Researcher: What surface does this antibody Fv cover on the IS66 family insertion sequence element accessory protein TnpB, from Sphingobacteriaceae?

Target: MSLLSLPAHVHYYLYAGHADMRRTFEGLCDLVRNEMQADPLDHQVYIFINRRGTQVKLLLWEGDGFSIYHKRLEAGTFERPAATGNGQQVIISRTSLQLILQGVRLQSVSYRKRYERKPSS

Starting design: VH: QVQLVQSGAEVAKPGTSVKLSCKASGYTFTNYAMQWVKQRPGQGLEWIGTIYPVDGEAGYAQKFQGKATLTADKSSKTVYMHLSSLASEDSAVYYCARRSNSGGGAFDYWGQGTSVTVSS VL: DIVMTQSHLSMSTSLGDPVSITCKASQDIRSYLAWYQQKPGQSPRRLIYSASKRAIGVPDRFTGSGAGTDFTFTISSVQAEDLAVYYCQQSYSNPYTFGGGTKLEIK

The two are predicted to dock like this:
């Protein structure tokens, strides 16, 4: 996470469908409005993963403009914690997003005991 | 139709523990966070914590760190709250409530509540 | 933690009269404010979300207003079934906090 500091006071919503990474600001806002049934100006973080799982975009309205964080893996894939195939949204924790971005498996033996540290909400 | 159905009333001795459940139906369980709220007799509402069923992560109010533990079972669409080291101040009604993914995250559906009574 | 303050623990009113209940946040919560109604022996019920939007099935006499730190919940014409405790709650950041509640009584 060298270039990205995830805010603690916002919520993280995963787009449950596959997103075309050619979508930029307007294209991602359209997904938020039309498929996630949400307001892209609401200061929440919206998360999009492509079909191959090789790319992720995070969209955030900062009050004076949008920021997009775009990461492309040169090998491997991002884990998707929820089923895909519809445009609904899934709330995830900040901790889970950090793990996804770092390539740590979210899959656990039903949340194995070695996750002793508590998430920050 | 969204429903949250909570387990039955509990009577427990001080120093013991109890595990409450909240079974969800009528929506995609893993898409929404679940909240737990405490209400002592004649008192207001107090937020305990949130669980994210999609990944099992939970967050707690500082006051309930070490007191409450939240877990979720995706297959049964049920969240659980474990209360440890019960004391008289833990006697309350406990609600589960679903956090809306819109409308600013208000709690749009509530369970019927579970009464916990701690007595000797 | 964001402290939510409802300055009146109870309010008395007459049937058909308007009543307003106030709620103050200790910091700017934008419009992330909800109002809940809790009747005796029942679970809370969401009436207002996003400070001013009515939940489905909530009568038009219930309204909410405000933004930032100062919020108001109004019943334009109090009915007998409105006897309850009303709570505000912020959903801006964890920990999500509630006001202390305002009990509405009818003379």
């Amino acid at each position: 996470m060298s270039l990205l500091s995830l805010p603690a006071h916002v919520h993280y919503y995963l787009y449950a469908g596959h997103a075309d990474m050619r979508r930029t600001f307007e294209g991602l806002c359209d997904l938020v409005r039309n498929e996630m049934q949400a307001d892209p100006l609401d200061h929440q973080v919206y998360i999009f993963i492509n079909r191959r799982g090789t790319q992720v975009k995070l969209l955030l309205w900062e009050g004076d403009g949008f920021s997009i964080y775009h990461k492309r893996l040169e090998a491997g894939t991002f884990e998707r914690p929820a089923a895909t195939g519809n445009g609904q949204q899934v709330i995830i924790s900040r901790t889970s997003l950090q793990l996804i971005l770092q390539g740590v498996r979210l899959q656990s033996v039903s949340y194995r005991k070695r996750y002793e540290r508590k998430p920050s909400s | 139709q969204v429903q949250l159905v909570q387990s039955g009333a509990e009577v427990a001795k001080p120093g013991t523990s109890v595990k409450l459940s909240c079974k969800a139906s009528g929506y995609t369980f893993t898409n929404y966070a679940m909240q737990w709220v405490k209400q002592r007799p004649g008192q207001g509402l107090e937020w305990i914590g949130t669980i994210y069923p999609v990944d099992g992560e939970a967050g707690y109010a500082q006051k309930f760190q070490g007191k409450a533990t939240l877990t979720a079972d995706k297959s049964s669409k049920t969240v659980y709250m474990h209360l440890s080291s019960l004391a008289s101040e833990d006697s309350a009604v406990y609600y589960c409530a679903r956090r809306s993914n819109s409308g600013g995250g208000a709690f749009d559906y509530w369970g019927q509540g579970t009464s916990v009574t701690v007595s000797s | 933690d964001i402290v939510m303050t409802q300055s009146h623990l109870s309010m008395s009113t007459s049937l058909g009269d308007p009543v307003s209940i106030t709620c103050k946040a200790s910091q700017d919560i934008r419009s992330y404010l909800a109002w809940y109604q809790q009747k005796p022996g029942q679970s809370p019920r969401r009436l207002i979300y996003s400070a001013s939007k009515r939940a489905i099935g909530v009568p038009d006499r219930f309204t909410g207003s405000g933004a930032g730190t100062d919020f108001t919940f109004t019943i334009s014409s109090v009915q007998a079934e409105d006897l309850a405790v009303y709570y505000c709650q912020q959903s801006y950041s964890n920990p999500y906090t509630f006001g202390g509640g305002t009990k509405l009584e009818i003379k």

Modeller: The heavy chain, HC, covers a strand around Ile91 and the stretch leading to Ser96. The light chain, LC, meets loops around His9 and Asp42, and both reach His11. All structures and binding effects here are computed, not measured. Numbering is sequential along each chain; binder residues carry HC or LC, and unlabelled ones are the target's.

Researcher: HC Arg99 hydrogen-bonds to His11 and Tyr13, and LC Ser93 touches His9. Would you call HC R99N + LC S93L a stronger or weaker binder?

Modeller: Neither; it is predicted to be comparable, so the start remains the incumbent. The pose shifts, HC Asn99 only grazes Ile91, and LC Leu93 meets Val10. New LC bonds to Asp42 and His9 may offset those lost.

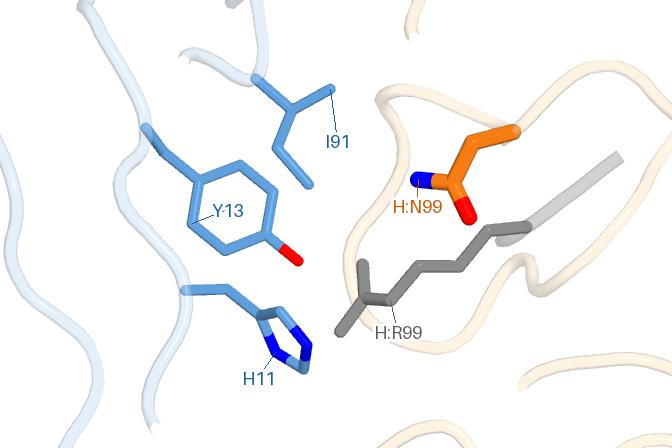
HC R99N near target His11, Tyr13 and Ile91, with the old side chain gray, the new one orange and target residues blue. These views use one predicted model apiece and draw its polar contacts as dashes; only those that persist from model to model count as bonds in the text.

Researcher: LC Asn94 has no stable target contact. What does LC N94D do to the interaction?

Modeller: It tightens the predicted interaction, and this candidate becomes the incumbent. The aspartate makes no lasting contact either, so contacts don't explain the gain.

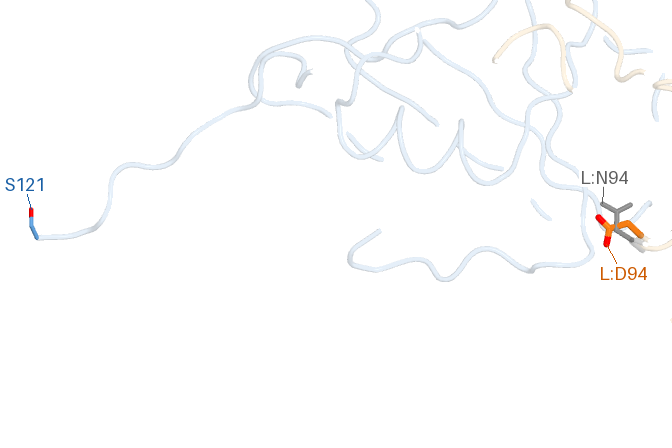
LC N94D with target Ser121.

Researcher: HC Glu57 rests against Ser93 and Thr95. Is HC E57K neutral for binding?

Modeller: No, it's predicted to be detrimental. Lysine bonds instead to the backbones of Leu106 and Val109, while its neighbours lose packing against Ile92 and Ser96. The longer, positive side chain may unsettle the loop's fit.

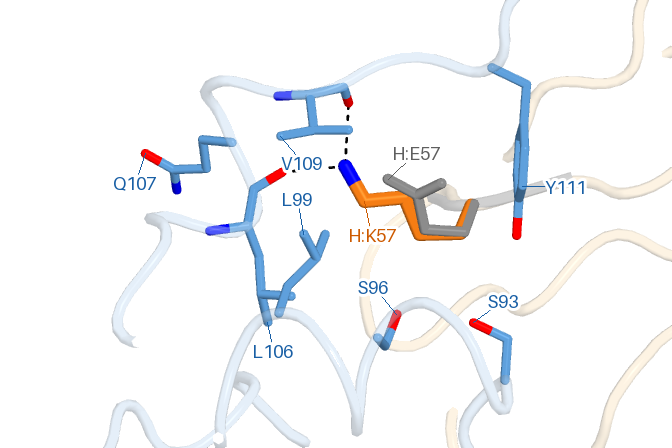
HC E57K near target Ser93, Leu106 and Val109, with the old binder laid onto the new pose.

Researcher: HC Tyr32 grazes Ile91, while LC Tyr96 packs against and hydrogen-bonds to His11. Is HC Y32N + LC Y96F likely to gain or lose affinity?

Modeller: It is expected to lose affinity. HC Asn32 still grazes Ile91, and LC Phe96 keeps the packing without the bond. The missing hydroxyl is a plausible cause, though neither mutation is isolated.

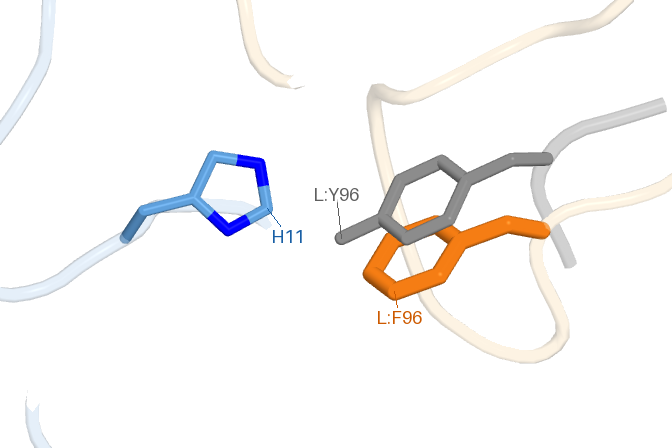
LC Y96F beside target His11.

Researcher: HC Val54 contacts Pro81, Ala82, Val90 and Ile92, and HC Asp55 bonds to Ser93 and Ser96. Would HC V54M + HC D55N make the binder better?

Modeller: Probably not; it looks far worse in the prediction. Methionine keeps only Pro81, and asparagine bonds only to Ser96. A compact side chain may suit that hydrophobic patch better, and a carboxylate may better accept bonds from both serines.

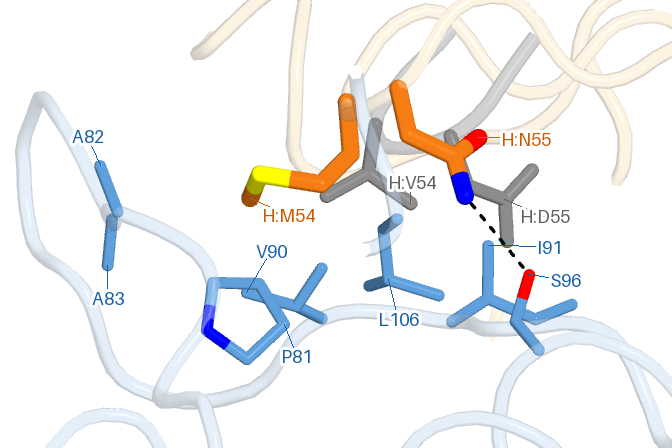
HC V54M + HC D55N near target Pro81, Ala82, Val90 and Ser96.

Researcher: HC Asn101 touches Tyr13 and bonds to the Gln89 backbone; LC Tyr96 holds His11. Would HC N101H + LC Y96L be stronger or weaker?

Modeller: Weaker, as modelled. Histidine lies against Tyr13 and Gln89 without the backbone bond, and leucine has no steady partner. Either loss could matter.

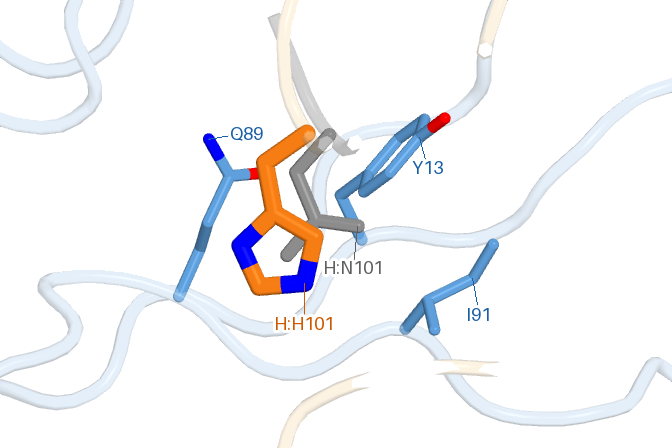
HC N101H near target Tyr13, Gln89 and Ile91.

Researcher: LC Tyr92 leans on His9, which LC Ser93 just brushes. What does LC Y92F + LC S93G do?

Modeller: It loosens the computed interaction. Both contacts persist, so they offer no explanation. The lost tyrosine hydroxyl or glycine's flexibility might contribute.

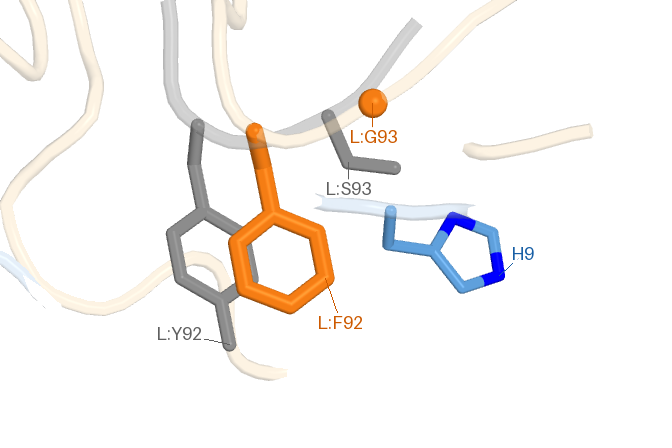
LC Y92F + LC S93G beside target His9.

Researcher: HC Tyr52 lies across Ile91, Ile92 and Ser93, with HC Glu57 on Ser93 and Thr95. Is HC Y52V + HC E57L neutral?

Modeller: No, it's predicted to be severely detrimental. No reliable binding pose emerges. Valine may be too small to replace the ring, though leucine also removes a charge beside polar residues.

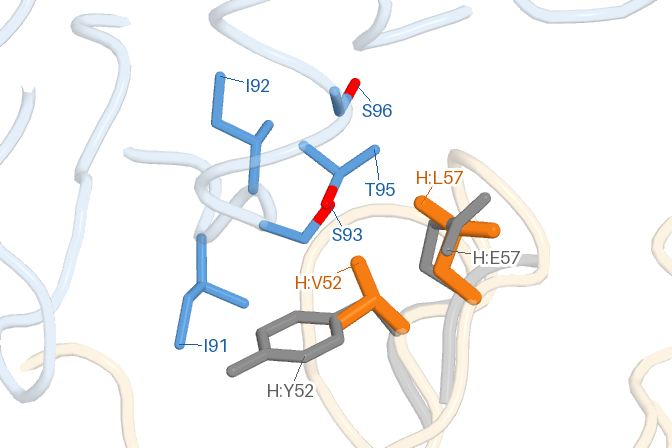
HC Y52V + HC E57L with target Ile91, Ile92, Ser93 and Thr95.

Researcher: Does LC Y96L alone, replacing the tyrosine bonded to His11, gain or lose affinity?

Modeller: It is expected to lose affinity. Leucine makes no stable contact, and packing around Asp42 and His43 rearranges. All three candidates lacking this tyrosine fare worse, suggesting that its His11 bond helps in this pose.

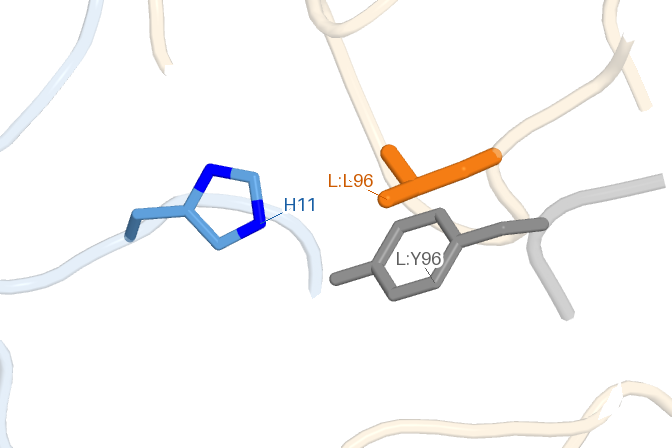
LC Y96L with target His11.

Researcher: Back at LC Tyr92 and LC Ser93, beside His9, would LC Y92F + LC S93H improve the binder?

Modeller: Probably not; its predicted binding is worse. The new histidine packs against His9, while phenylalanine only skims His9 and His11. Both losing pairs here share LC Y92F, which makes it suspect without isolating it.

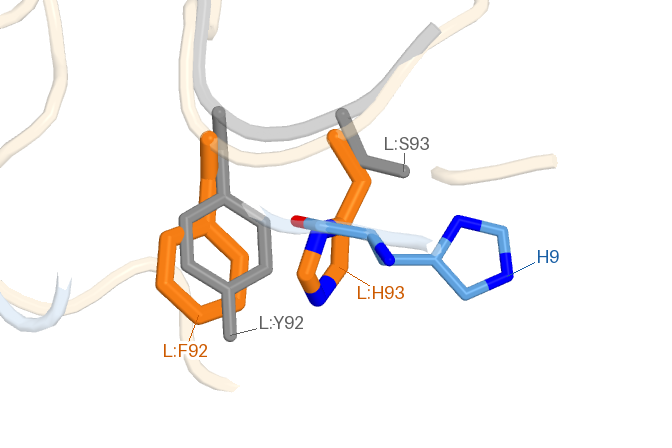
LC Y92F + LC S93H beside target His9.

Researcher: HC Tyr52 covers Ile91 through Ser93, and HC Arg99 touches His11, Tyr13 and Ile91. Is HC Y52T + HC R99F stronger or weaker?

Modeller: Far weaker, by prediction. Again no dependable pose forms. Both candidates with a small residue at HC position 52 end this way, hinting that the ring matters, although each carries another mutation.

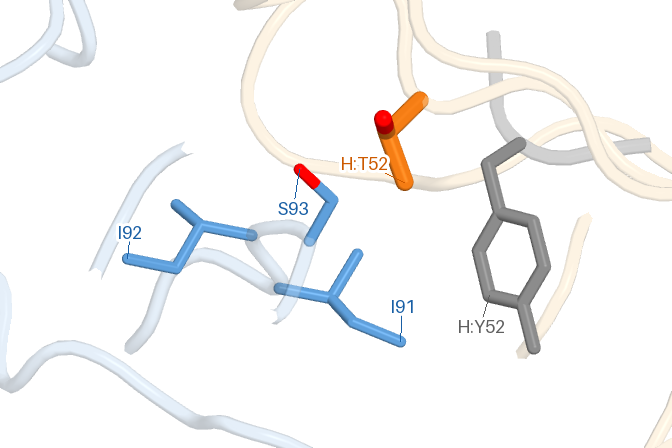
HC Y52T with target Ile91, Ile92 and Ser93.

Researcher: HC Glu57 meets Ser93 and Thr95, and LC Ser93 brushes His9. What does HC E57D + LC S93V do?

Modeller: Nothing notable; the modelled interaction holds and the incumbent stays. Aspartate bonds to target Ser93 and valine rests on His9, perhaps balancing packing lost at Ile92, Ser96 and His43.

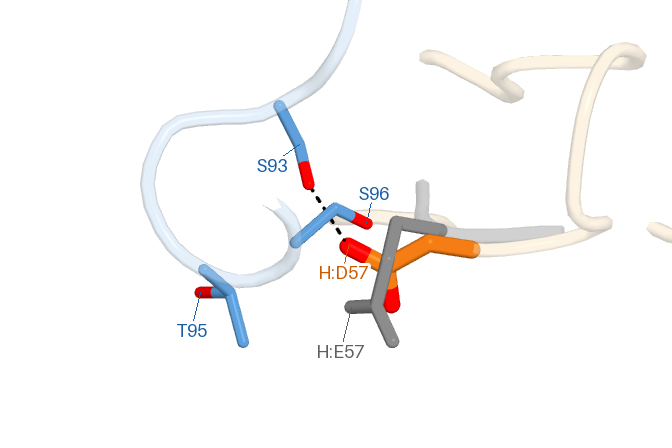
HC E57D near target Ser93, Thr95 and Ser96.

Researcher: HC Tyr52 spans Ile91 through Ser93, while HC Gly103 has no steady partner. Is HC Y52F + HC G103P neutral?

Modeller: No, it's predicted to be beneficial, and both mutations join the incumbent. Phenylalanine keeps the ring's contacts, so the hydroxyl seems dispensable. Proline meets Tyr13 and Ala38 and may stiffen its loop. The pose also shifts, taking HC Val54 from Val90 and Ile92 to Leu106. Neither mutation can take sole credit.

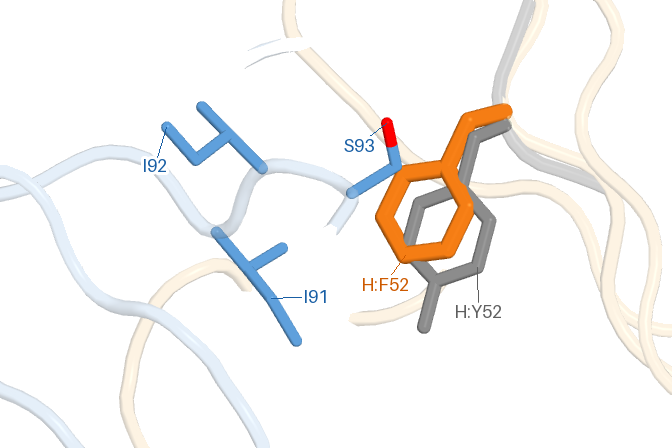
HC Y52F near target Ile91, Ile92 and Ser93, with the old binder laid onto the new pose.

Researcher: HC Asp55 now bonds to Ser93, Ser96 and, through its backbone, Tyr111. HC Arg99 bonds to Tyr13 and touches Ile91. Does HC D55E + HC R99Y gain or lose affinity?

Modeller: It is expected to gain affinity and becomes the incumbent. Glutamate keeps those bonds and reaches Leu99 and Val109. Tyrosine packs against Ile91 and His11, bonding to the latter, while LC Tyr32 picks up a Tyr13 bond. The acid's extra length, the polar ring or both could be responsible.

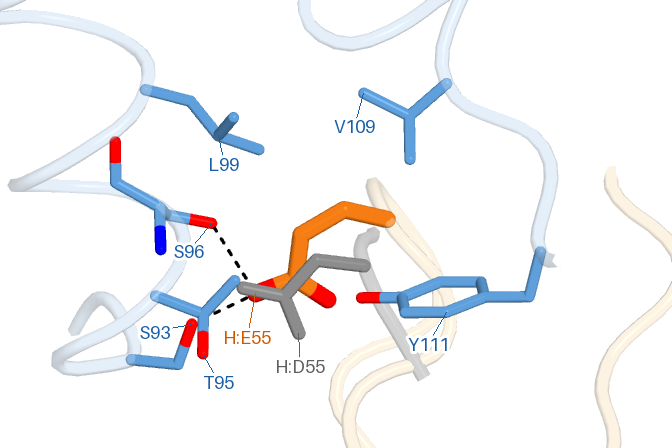
HC D55E near target Ser93, Ser96, Leu99, Val109 and Tyr111.

Researcher: LC Arg30 forms a salt bridge with Asp39 and touches Asp42. Would LC R30Y make the binder better?

Modeller: Probably not; predicted binding looks unchanged, so arginine stays. Tyrosine keeps only the Asp42 contact, suggesting that the salt bridge adds little overall.

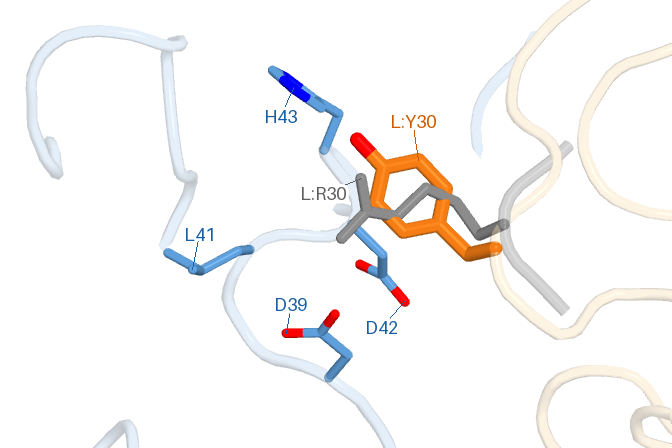
LC R30Y near target Asp39 and Asp42.

Researcher: HC Asn101 touches Val90, bonds to the Ile91 backbone and uses its own backbone to bond to Gln89. Would HC N101F be stronger or weaker?

Modeller: Far weaker, as computed. Phenylalanine rests on Gln89 with neither bond, and HC Phe52 loses Ile91. A bulky ring probably cannot replace a small amide against this strand's backbone.

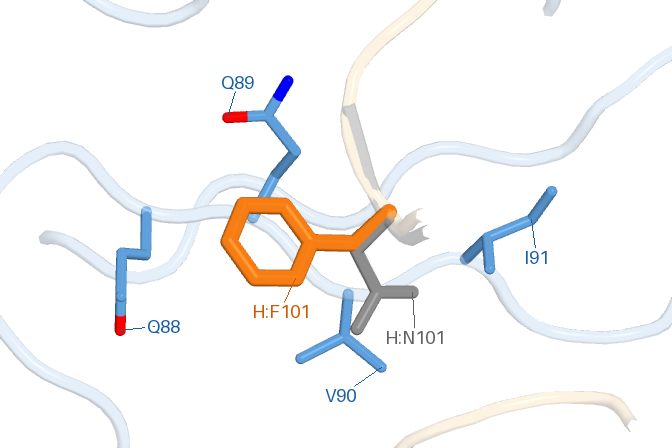
HC N101F near target Gln89, Val90 and Ile91.

Researcher: Which design is best overall?

Modeller: The one carrying LC N94D + HC Y52F + HC G103P + HC D55E + HC R99Y. It is predicted to bind far better than the start, with a confidently modelled interface.

Its sequence: VH: QVQLVQSGAEVAKPGTSVKLSCKASGYTFTNYAMQWVKQRPGQGLEWIGTIFPVEGEAGYAQKFQGKATLTADKSSKTVYMHLSSLASEDSAVYYCARYSNSPGGAFDYWGQGTSVTVSS VL: DIVMTQSHLSMSTSLGDPVSITCKASQDIRSYLAWYQQKPGQSPRRLIYSASKRAIGVPDRFTGSGAGTDFTFTISSVQAEDLAVYYCQQSYSDPYTFGGGTKLEIK

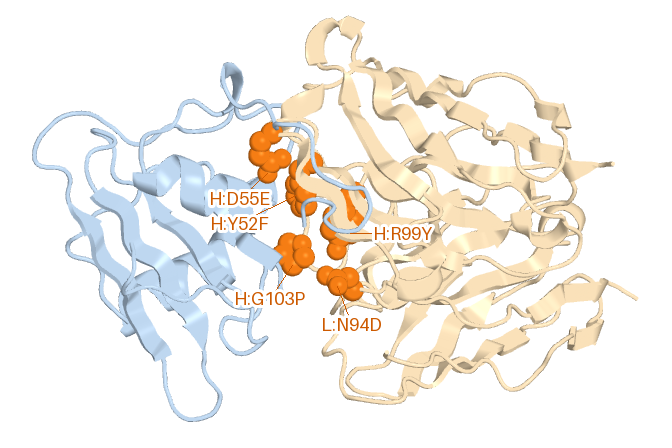
The whole final complex, with the target pale blue, the binder pale orange and side chains that differ from the start as orange spheres.

Researcher: What does this target want from a binder?

Modeller: The predictions favor an aromatic ring at HC 52 across Ile91 through Ser93, and a small amide at HC 101 for backbone bonding. They favor compact valine at HC 54 and acids at HC 55 and HC 57, facing the hydroxyls of Ser93, Thr95 and Ser96. Around His11 and Tyr13 they favor HC Tyr99 and HC Pro103, though these, like HC Glu55, are supported only in pairs. LC Asp94 helps, and in the final pose it bonds to His9.

They disfavor small residues at HC 52, lysine at HC 57 and rings at HC 101. Keeping LC Tyr92 and LC Tyr96 also looks safer, although that evidence comes from the earlier pose, and the final one lacks the bond between LC Tyr96 and His11.